Target, a DUF402 domain-containing protein from Nocardia: PPHPFGHIPGRAGTDGVGSSVLQLYRAGDAHSVWAFFRRGRLDHWYINFERPYRRGDTYFDTDDHGLDIVLRDGEWQWKDLDDVAGQVDSGRLTPAEADMVWAEAERVASALDRGDCWWLSRWQGWSPELRYSHRIVFGPS

Starting binder, an 89-residue minibinder: RFYAKMEFEDEDEDEEEIELEPAYFAEEDDGVLIMPWPLKLKKKKKKKEEEEEEEEEAAEVFIELKKKNRRIRYFFFDEDEYAALLKRR

Computed backbone of the complex, before any changes:
Amino acid sequence: PPHPFGHIPGRAGTDGVGSSVLQLYRAGDAHSVWAFFRRGRLDHWYINFERPYRRGDTYFDTDDHGLDIVLRDGEWQWKDLDDVAGQVDSGRLTPAEADMVWAEAERVASALDRGDCWWLSRWQGWSPELRYSHRIVFGPS
Amino acid sequence: RFYAKMEFEDEDEDEEEIELEPAYFAEEDDGVLIMPWPLKLKKKKKKKEEEEEEEEEAAEVFIELKKKNRRIRYFFFDEDEYAALLKRR
Repeated sequence: PPHPFGHIPGRAGTDGVGSSVLQLYRAGDAHSVWAFFRRGRLDHWYINFERPYRRGDTYFDTDDHGLDIVLRDGEWQWKDLDDVAGQVDSGRLTPAEADMVWAEAERVASALDRGDCWWLSRWQGWSPELRYSHRIVFGPS
Repeated sequence: RFYAKMEFEDEDEDEEEIELEPAYFAEEDDGVLIMPWPLKLKKKKKKKEEEEEEEEEAAEVFIELKKKNRRIRYFFFDEDEYAALLKRR
């Protein structure tokens, strides 16, 4: 595929569709993947590093670890690099937990460099125009 | 197929800057949990030109809200439970 990131043709006829975010979670991952849309068009991806979610029958929860990646126009960059260290300083994270956050972050960054991200092939065609306040069908069309 | 509501550990006045409606649809497909959220700033709308700026600000506000309230719990409801939730408002 010639455009592994951000290649989702938007339709100009998405009047009335404001900003939105699509959150994607995979069990066992210490990150989640967010797609921010503006006027129905994909604006950028945001990778949030967080505790692997815990799921019960009627809920799930997670805990943000502060580190993030922004992926825009085929290029990625770290965001909030000092947050993890700050959480160690405050005692919210242990050094071992911070090491685990960075281990996950390095895995995701490596996948980004290879163009081998788990979400791109399946979700780059997703559109809020077809999915939101009407008949909603999720997943690659 | 589920409806989802997001709850933050510490909800304060900063959370009023953006309207988080319950997700109309939460789904699991091939091991991936999928949750779309409309983002709408609560404050009054201004000129058209600010509309685009407002949309960029909405994404930033959402990110800051999530980081401020580090622990997040998502609750799932079936269709009947969701209808009951809306009536309680």

The site centres on the target strands around Q23 and F60, which pair with the binder's third and fourth strands. The binder's helix lies over target W34, F36 and Y46, near the acidic D64, D68, D80 and D83. All structures and effects here are computed, from predictions assessed at the interface, and none is measured. Mutations are always in the binder, and each design is built on and compared with the incumbent, the best so far.

Should P38→E/R70→Y be adopted, the target is predicted to be held far more weakly, with no reliable binding pose. P38 only grazes the target, whereas loop residue R70 forms salt bridges with target D64 and D83. Tyrosine cannot replace that charge, though removing the proline may also disturb the third strand.

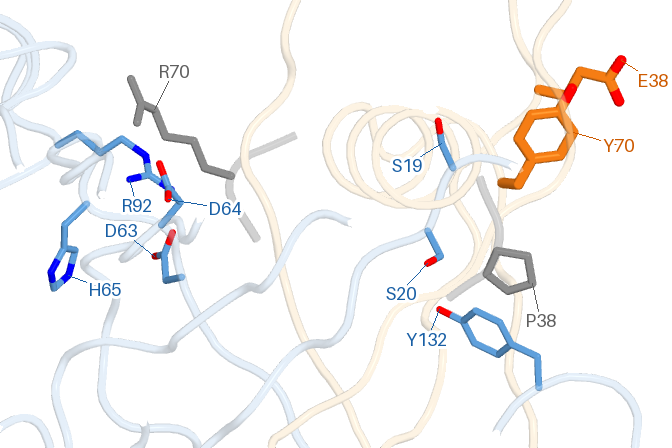
P38→E/R70→Y overlaid on the incumbent's pose near target S19, D64 and R92, with old side chains gray, new ones orange and target residues blue. These views use one predicted model apiece and draw its polar contacts as dashes; only those that persist from model to model count as bonds in the text.

The D30→S/K66→E variant's predicted affinity sinks far below the incumbent's, and its placement is uncertain. Loop residue D30 pairs with target R122, while helix residue K66 rests on target W34 and pairs with D64. Glutamate at 66 would face a like charge, a plausible cause.

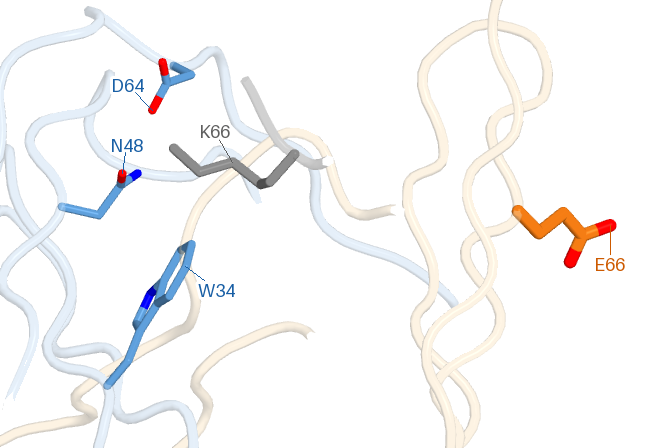
K66→E overlaid on the incumbent's pose, with target W34, N48 and D64.

V32→L/F76→L strengthens predicted binding, and this design becomes the incumbent. In the third strand, L32 keeps valine's contacts with target R26 and W118 but gives up L24 and W123. In the fourth, L76 covers target T58, Y59 and F60 as phenylalanine does. Binder F25 and A26 newly reach target F60 and F138, while D30 loses its salt bridge. These exchanges do not clearly explain the gain.

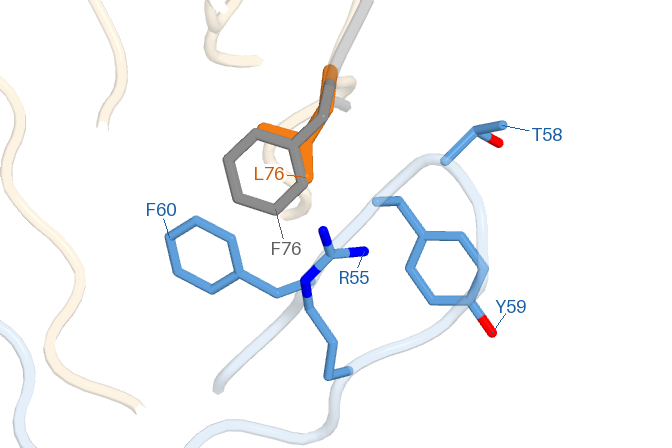
F76→L beside target T58, Y59 and F60.

With W37→D/A59→Y, predicted binding drops steeply and no dependable pose emerges. W37, in the third strand, lies against target V21 and hydrogen-bonds to Q23, and the helix's A59 sits against target F36. Aspartate removes a broad nonpolar surface and tyrosine may crowd a tight spot, so either could be responsible.

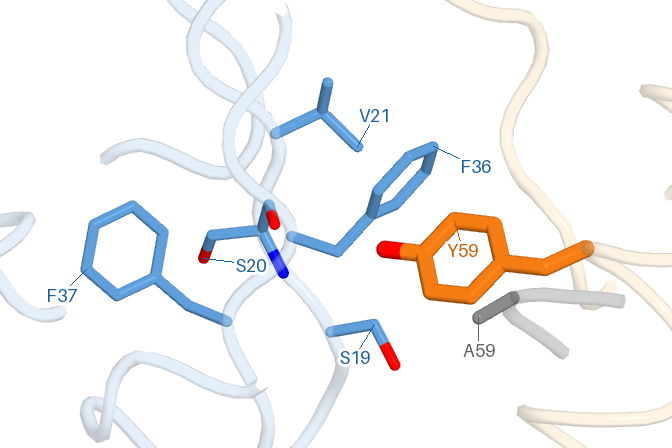
A59→Y near target V21 and F36.

K40→P/L76→K is predicted to be a neutral change. Loop position 40 has no lasting target contact with either residue. K76 loses leucine's packing and approaches the like-charged target R55, but keeps the backbone hydrogen bond to T58. Strand pairing may matter more here than the side chain, although added packing by binder M35, P36 and F62 could mask a cost.

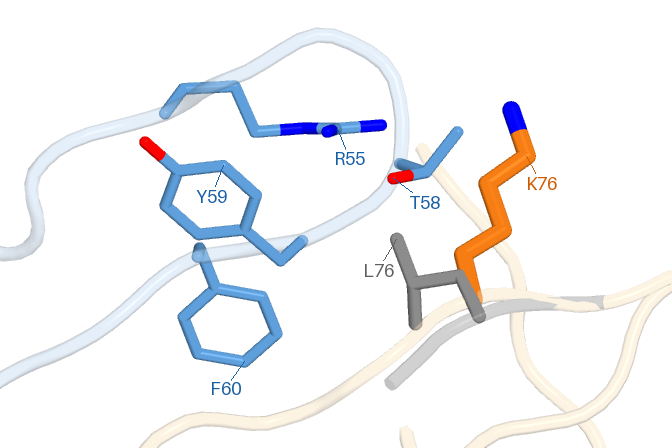
L76→K with target R55, T58, Y59 and F60.

After A59→N/R70→K, the binder is predicted to bind more loosely. N59 loses alanine's contact with target F36. K70 keeps the backbone bond to target D64, but not the salt bridges to D64 and D83 or the packing against Q87. Positive charge alone may be insufficient without arginine's reach and broad tip, though the two mutations cannot be separated.

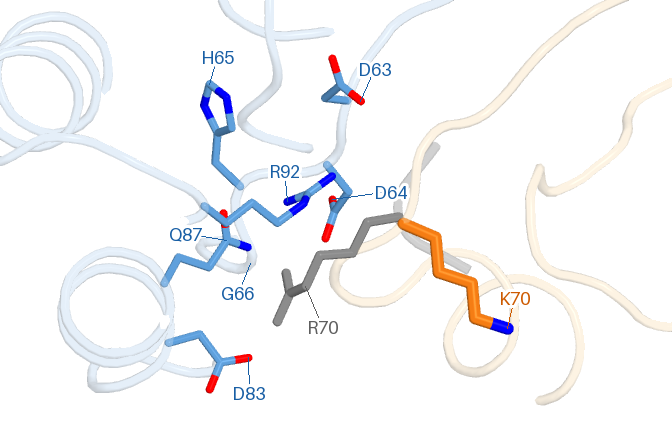
R70→K among target D64, D83, Q87 and R92.

Should G31→N/E56→S be adopted, the target is expected to be held about equally tightly. N31, in the third strand, keeps glycine's backbone bond to target A27 and loses the one to Y53. On the helix, S56 gives up glutamate's salt bridge with target R38, which therefore appears dispensable.

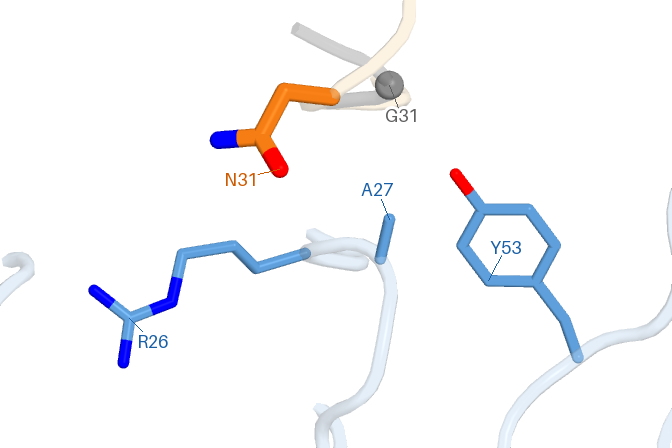
G31→N beside target R26, A27 and Y53.

The F62→Y/R73→A variant's computed affinity falls far below the incumbent's, with no trustworthy pose. From the helix, F62 nestles among target V21, W34 and F36, where an added hydroxyl may be hard to bury. Alanine at fourth-strand position 73 also removes arginine's contact with target Y59 and its salt bridge to D61.

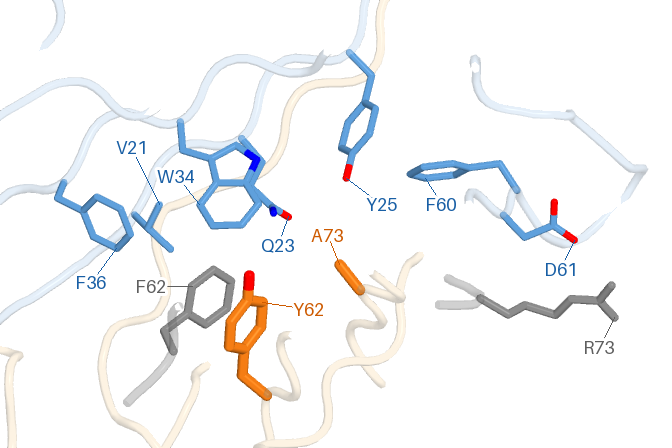
F62→Y/R73→A overlaid on the incumbent's pose, with target V21, W34, F36 and D61.

Y24→E/I34→L greatly weakens predicted binding and leaves the binder's position unresolved. Loop residue Y24 touches target F138, and I34, in the third strand, contacts target L24, W123 and F138. Glutamate would bring charge to this nonpolar patch, while leucine branches differently from isoleucine and suits a strand less well. Either may contribute.

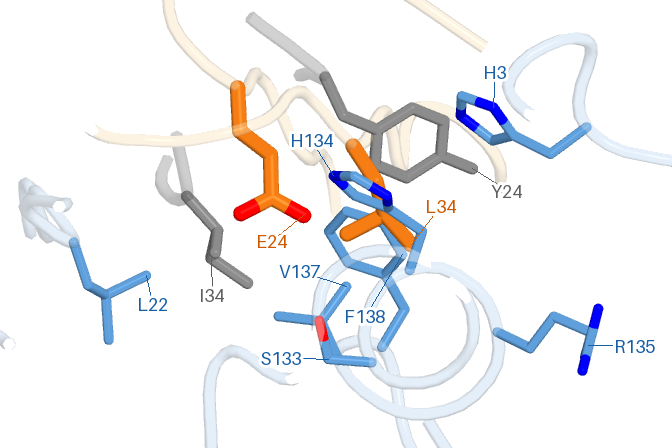
Y24→E/I34→L overlaid on the incumbent's pose near target L22, V137 and F138.

With Y3→H/L39→M, predicted binding goes down sharply and the pose shifts. H3, in the first strand, touches target I136, where tyrosine has no steady partner. M39 still meets target S20, V21 and F36 but loses leucine's packing and backbone bond with S19. Leucine may anchor this end of the strand pairing, though its role is not isolated.

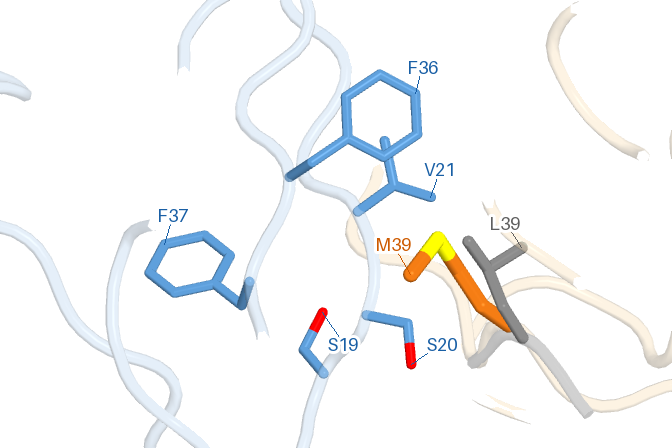
L39→M beside target S19, S20, V21 and F36.

E28→Q/L32→Y is predicted to make a worse binder. In the second strand, Q28 reduces a salt bridge with target R122 to a hydrogen bond. Y32 leaves leucine's place against target R26 and W118 and only brushes other residues. The ring may be too large for a site that accepts valine and leucine, and the lost charge may add to the cost.

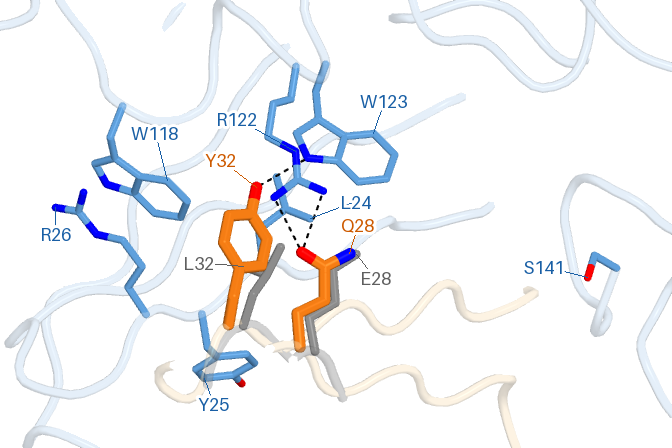
E28→Q/L32→Y with target R26, W118 and R122.

After E55→T/I63→K, the binder is expected to bind much as before. Both sit on the helix. T55 exchanges a backbone bond to target S19 and a salt bridge to R39 for packing on S19 and R38. K63 keeps isoleucine's contacts with target F36 and Y46 and adds a hydrogen bond to H44. Lysine's long carbon chain plausibly stands in for a nonpolar residue.

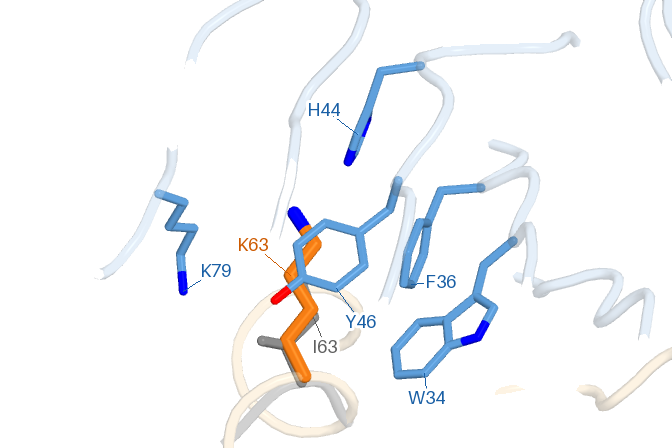
I63→K near target F36, H44 and Y46.

Should M35→N/I72→H be adopted, the target is predicted to be held more weakly, in a shifted pose. M35 extends from the third strand onto target Y25 and F60. Asparagine abandons these rings and bonds to the target backbone at V21 and Q23. Since H72 keeps isoleucine's backbone bond to target T62, the lost nonpolar contact at 35 is the likelier cause.

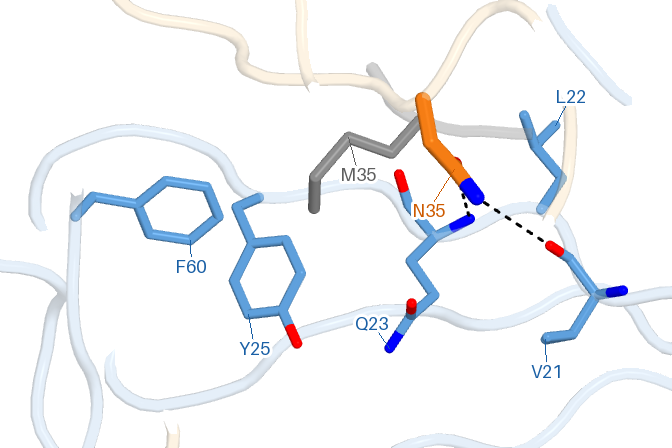
M35→N with target V21, Q23, Y25 and F60.

The Y24→G/I34→V variant's modelled affinity stays about level with the incumbent's. G24 gives up the contact with target F138, while V34 keeps isoleucine's contacts with target L24, W123 and F138. The ring at 24 thus seems optional, so the loss with Y24→E/I34→L more likely reflects the added charge or leucine's shape. Valine, like isoleucine, branches next to the backbone.

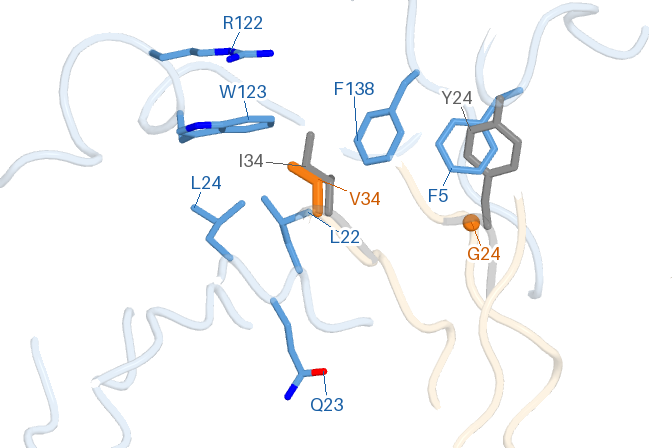
Y24→G/I34→V near target L24, W123 and F138.

R71→K/L76→I strengthens predicted binding, and this design replaces the incumbent, carrying L32 forward. Both mutations lie in the fourth strand. K71 touches target D63 as arginine does. I76 keeps the backbone bond to target T58 and the packing on T58 and Y59, but loses F60. The contacts do not explain the gain, although isoleucine's preference for strands may help.

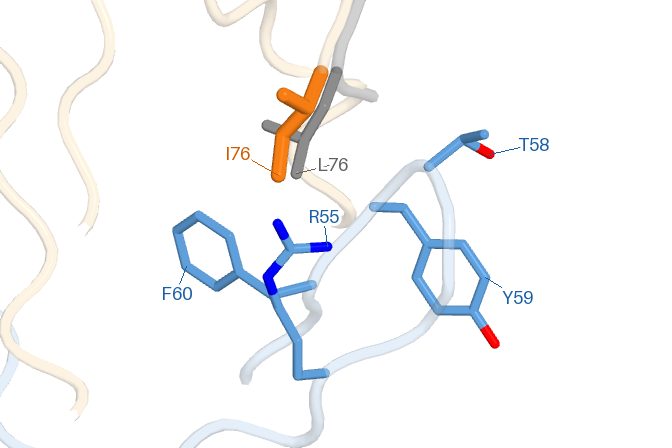
L76→I beside target T58, Y59 and F60.

With I34→A/M35→A, predicted binding falls a long way. I34 contacts target L24 and W123, while M35 covers target Q23, Y25 and F60 and pairs with the Q23 backbone. The alanines scarcely reach the target, and that backbone pairing goes too. Bulky nonpolar side chains here probably help hold the third strand in place.

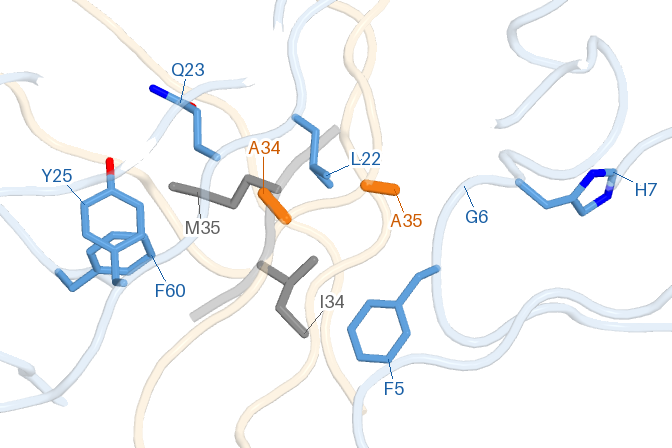
I34→A/M35→A near target L22, Q23, Y25 and F60.

R1→M/L33→I is expected to be neutral. The N-terminal residue goes from skimming target V137 to having no stable contact. In the third strand, I33 reproduces leucine's backbone bond to target Y25 and its packing against Y25, Y53 and F60, so this aromatic cluster appears to accept either shape.

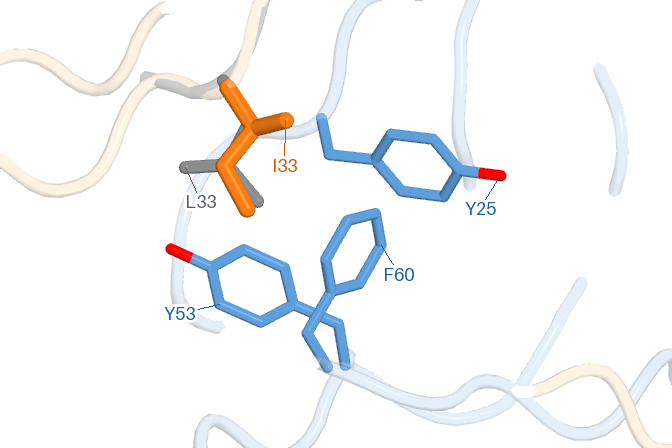
L33→I among target Y25, Y53 and F60.

After E55→F/Y74→M, the binder is predicted to bind about as well as the incumbent. On the helix, F55 spreads over target S19, F36, F37, R38 and D43, where glutamate hardly touches. In the fourth strand, M74 keeps the backbone bond and packing with target F60 but loses tyrosine's hydrogen bond to Y25. Binder P36, L39 and R70 also shed some packing, so gains and losses may cancel.

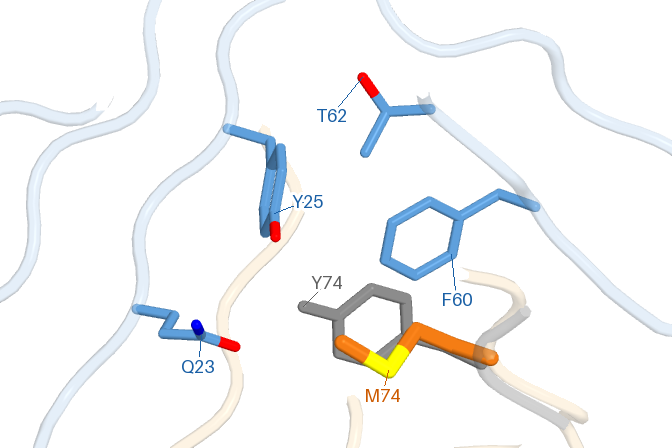
Y74→M with target Q23, Y25, F60 and T62.

The best design overall carries V32→L/R71→K/F76→I. It is predicted to bind far better than the start, with a confidently modelled interface.

Its sequence: RFYAKMEFEDEDEDEEEIELEPAYFAEEDDGLLIMPWPLKLKKKKKKKEEEEEEEEEAAEVFIELKKKNRKIRYFIFDEDEYAALLKRR

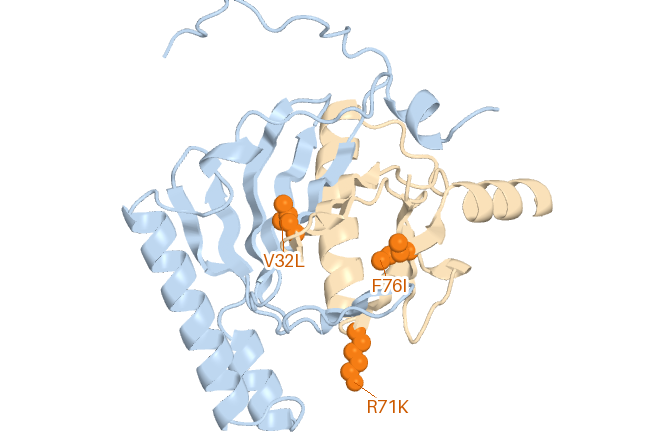
The whole final complex, with the target pale blue, the binder pale orange and side chains that differ from the start as orange spheres.

The predictions favor a binder that keeps backbone pairing with both target strands, through positions 33, 35, 37 and 39 on one side and 72, 74 and 76 on the other. Nonpolar side chains support that pairing: leucine at 32, leucine or isoleucine at 33, isoleucine or valine at 34, methionine at 35, tryptophan at 37 and leucine at 39. Isoleucine at 76 accompanies lysine at 71 in the best design, though 76 is tolerant. On the helix, a small A59 and an aromatic F62 suit the surface around target F36. Positive charge at 66, 70 and 73, particularly arginine at 70, matches the target's aspartates, and E28 complements target R122. Positions 31, 40, 55, 56 and 63 appear more forgiving.

The predictions disfavor shrinking 34 and 35 together, making 35 or 37 small and polar, placing tyrosine at 32 or 62, enlarging 59, and putting an acid at 24 or 66. Because every design changes two residues, each single-position preference remains an inference.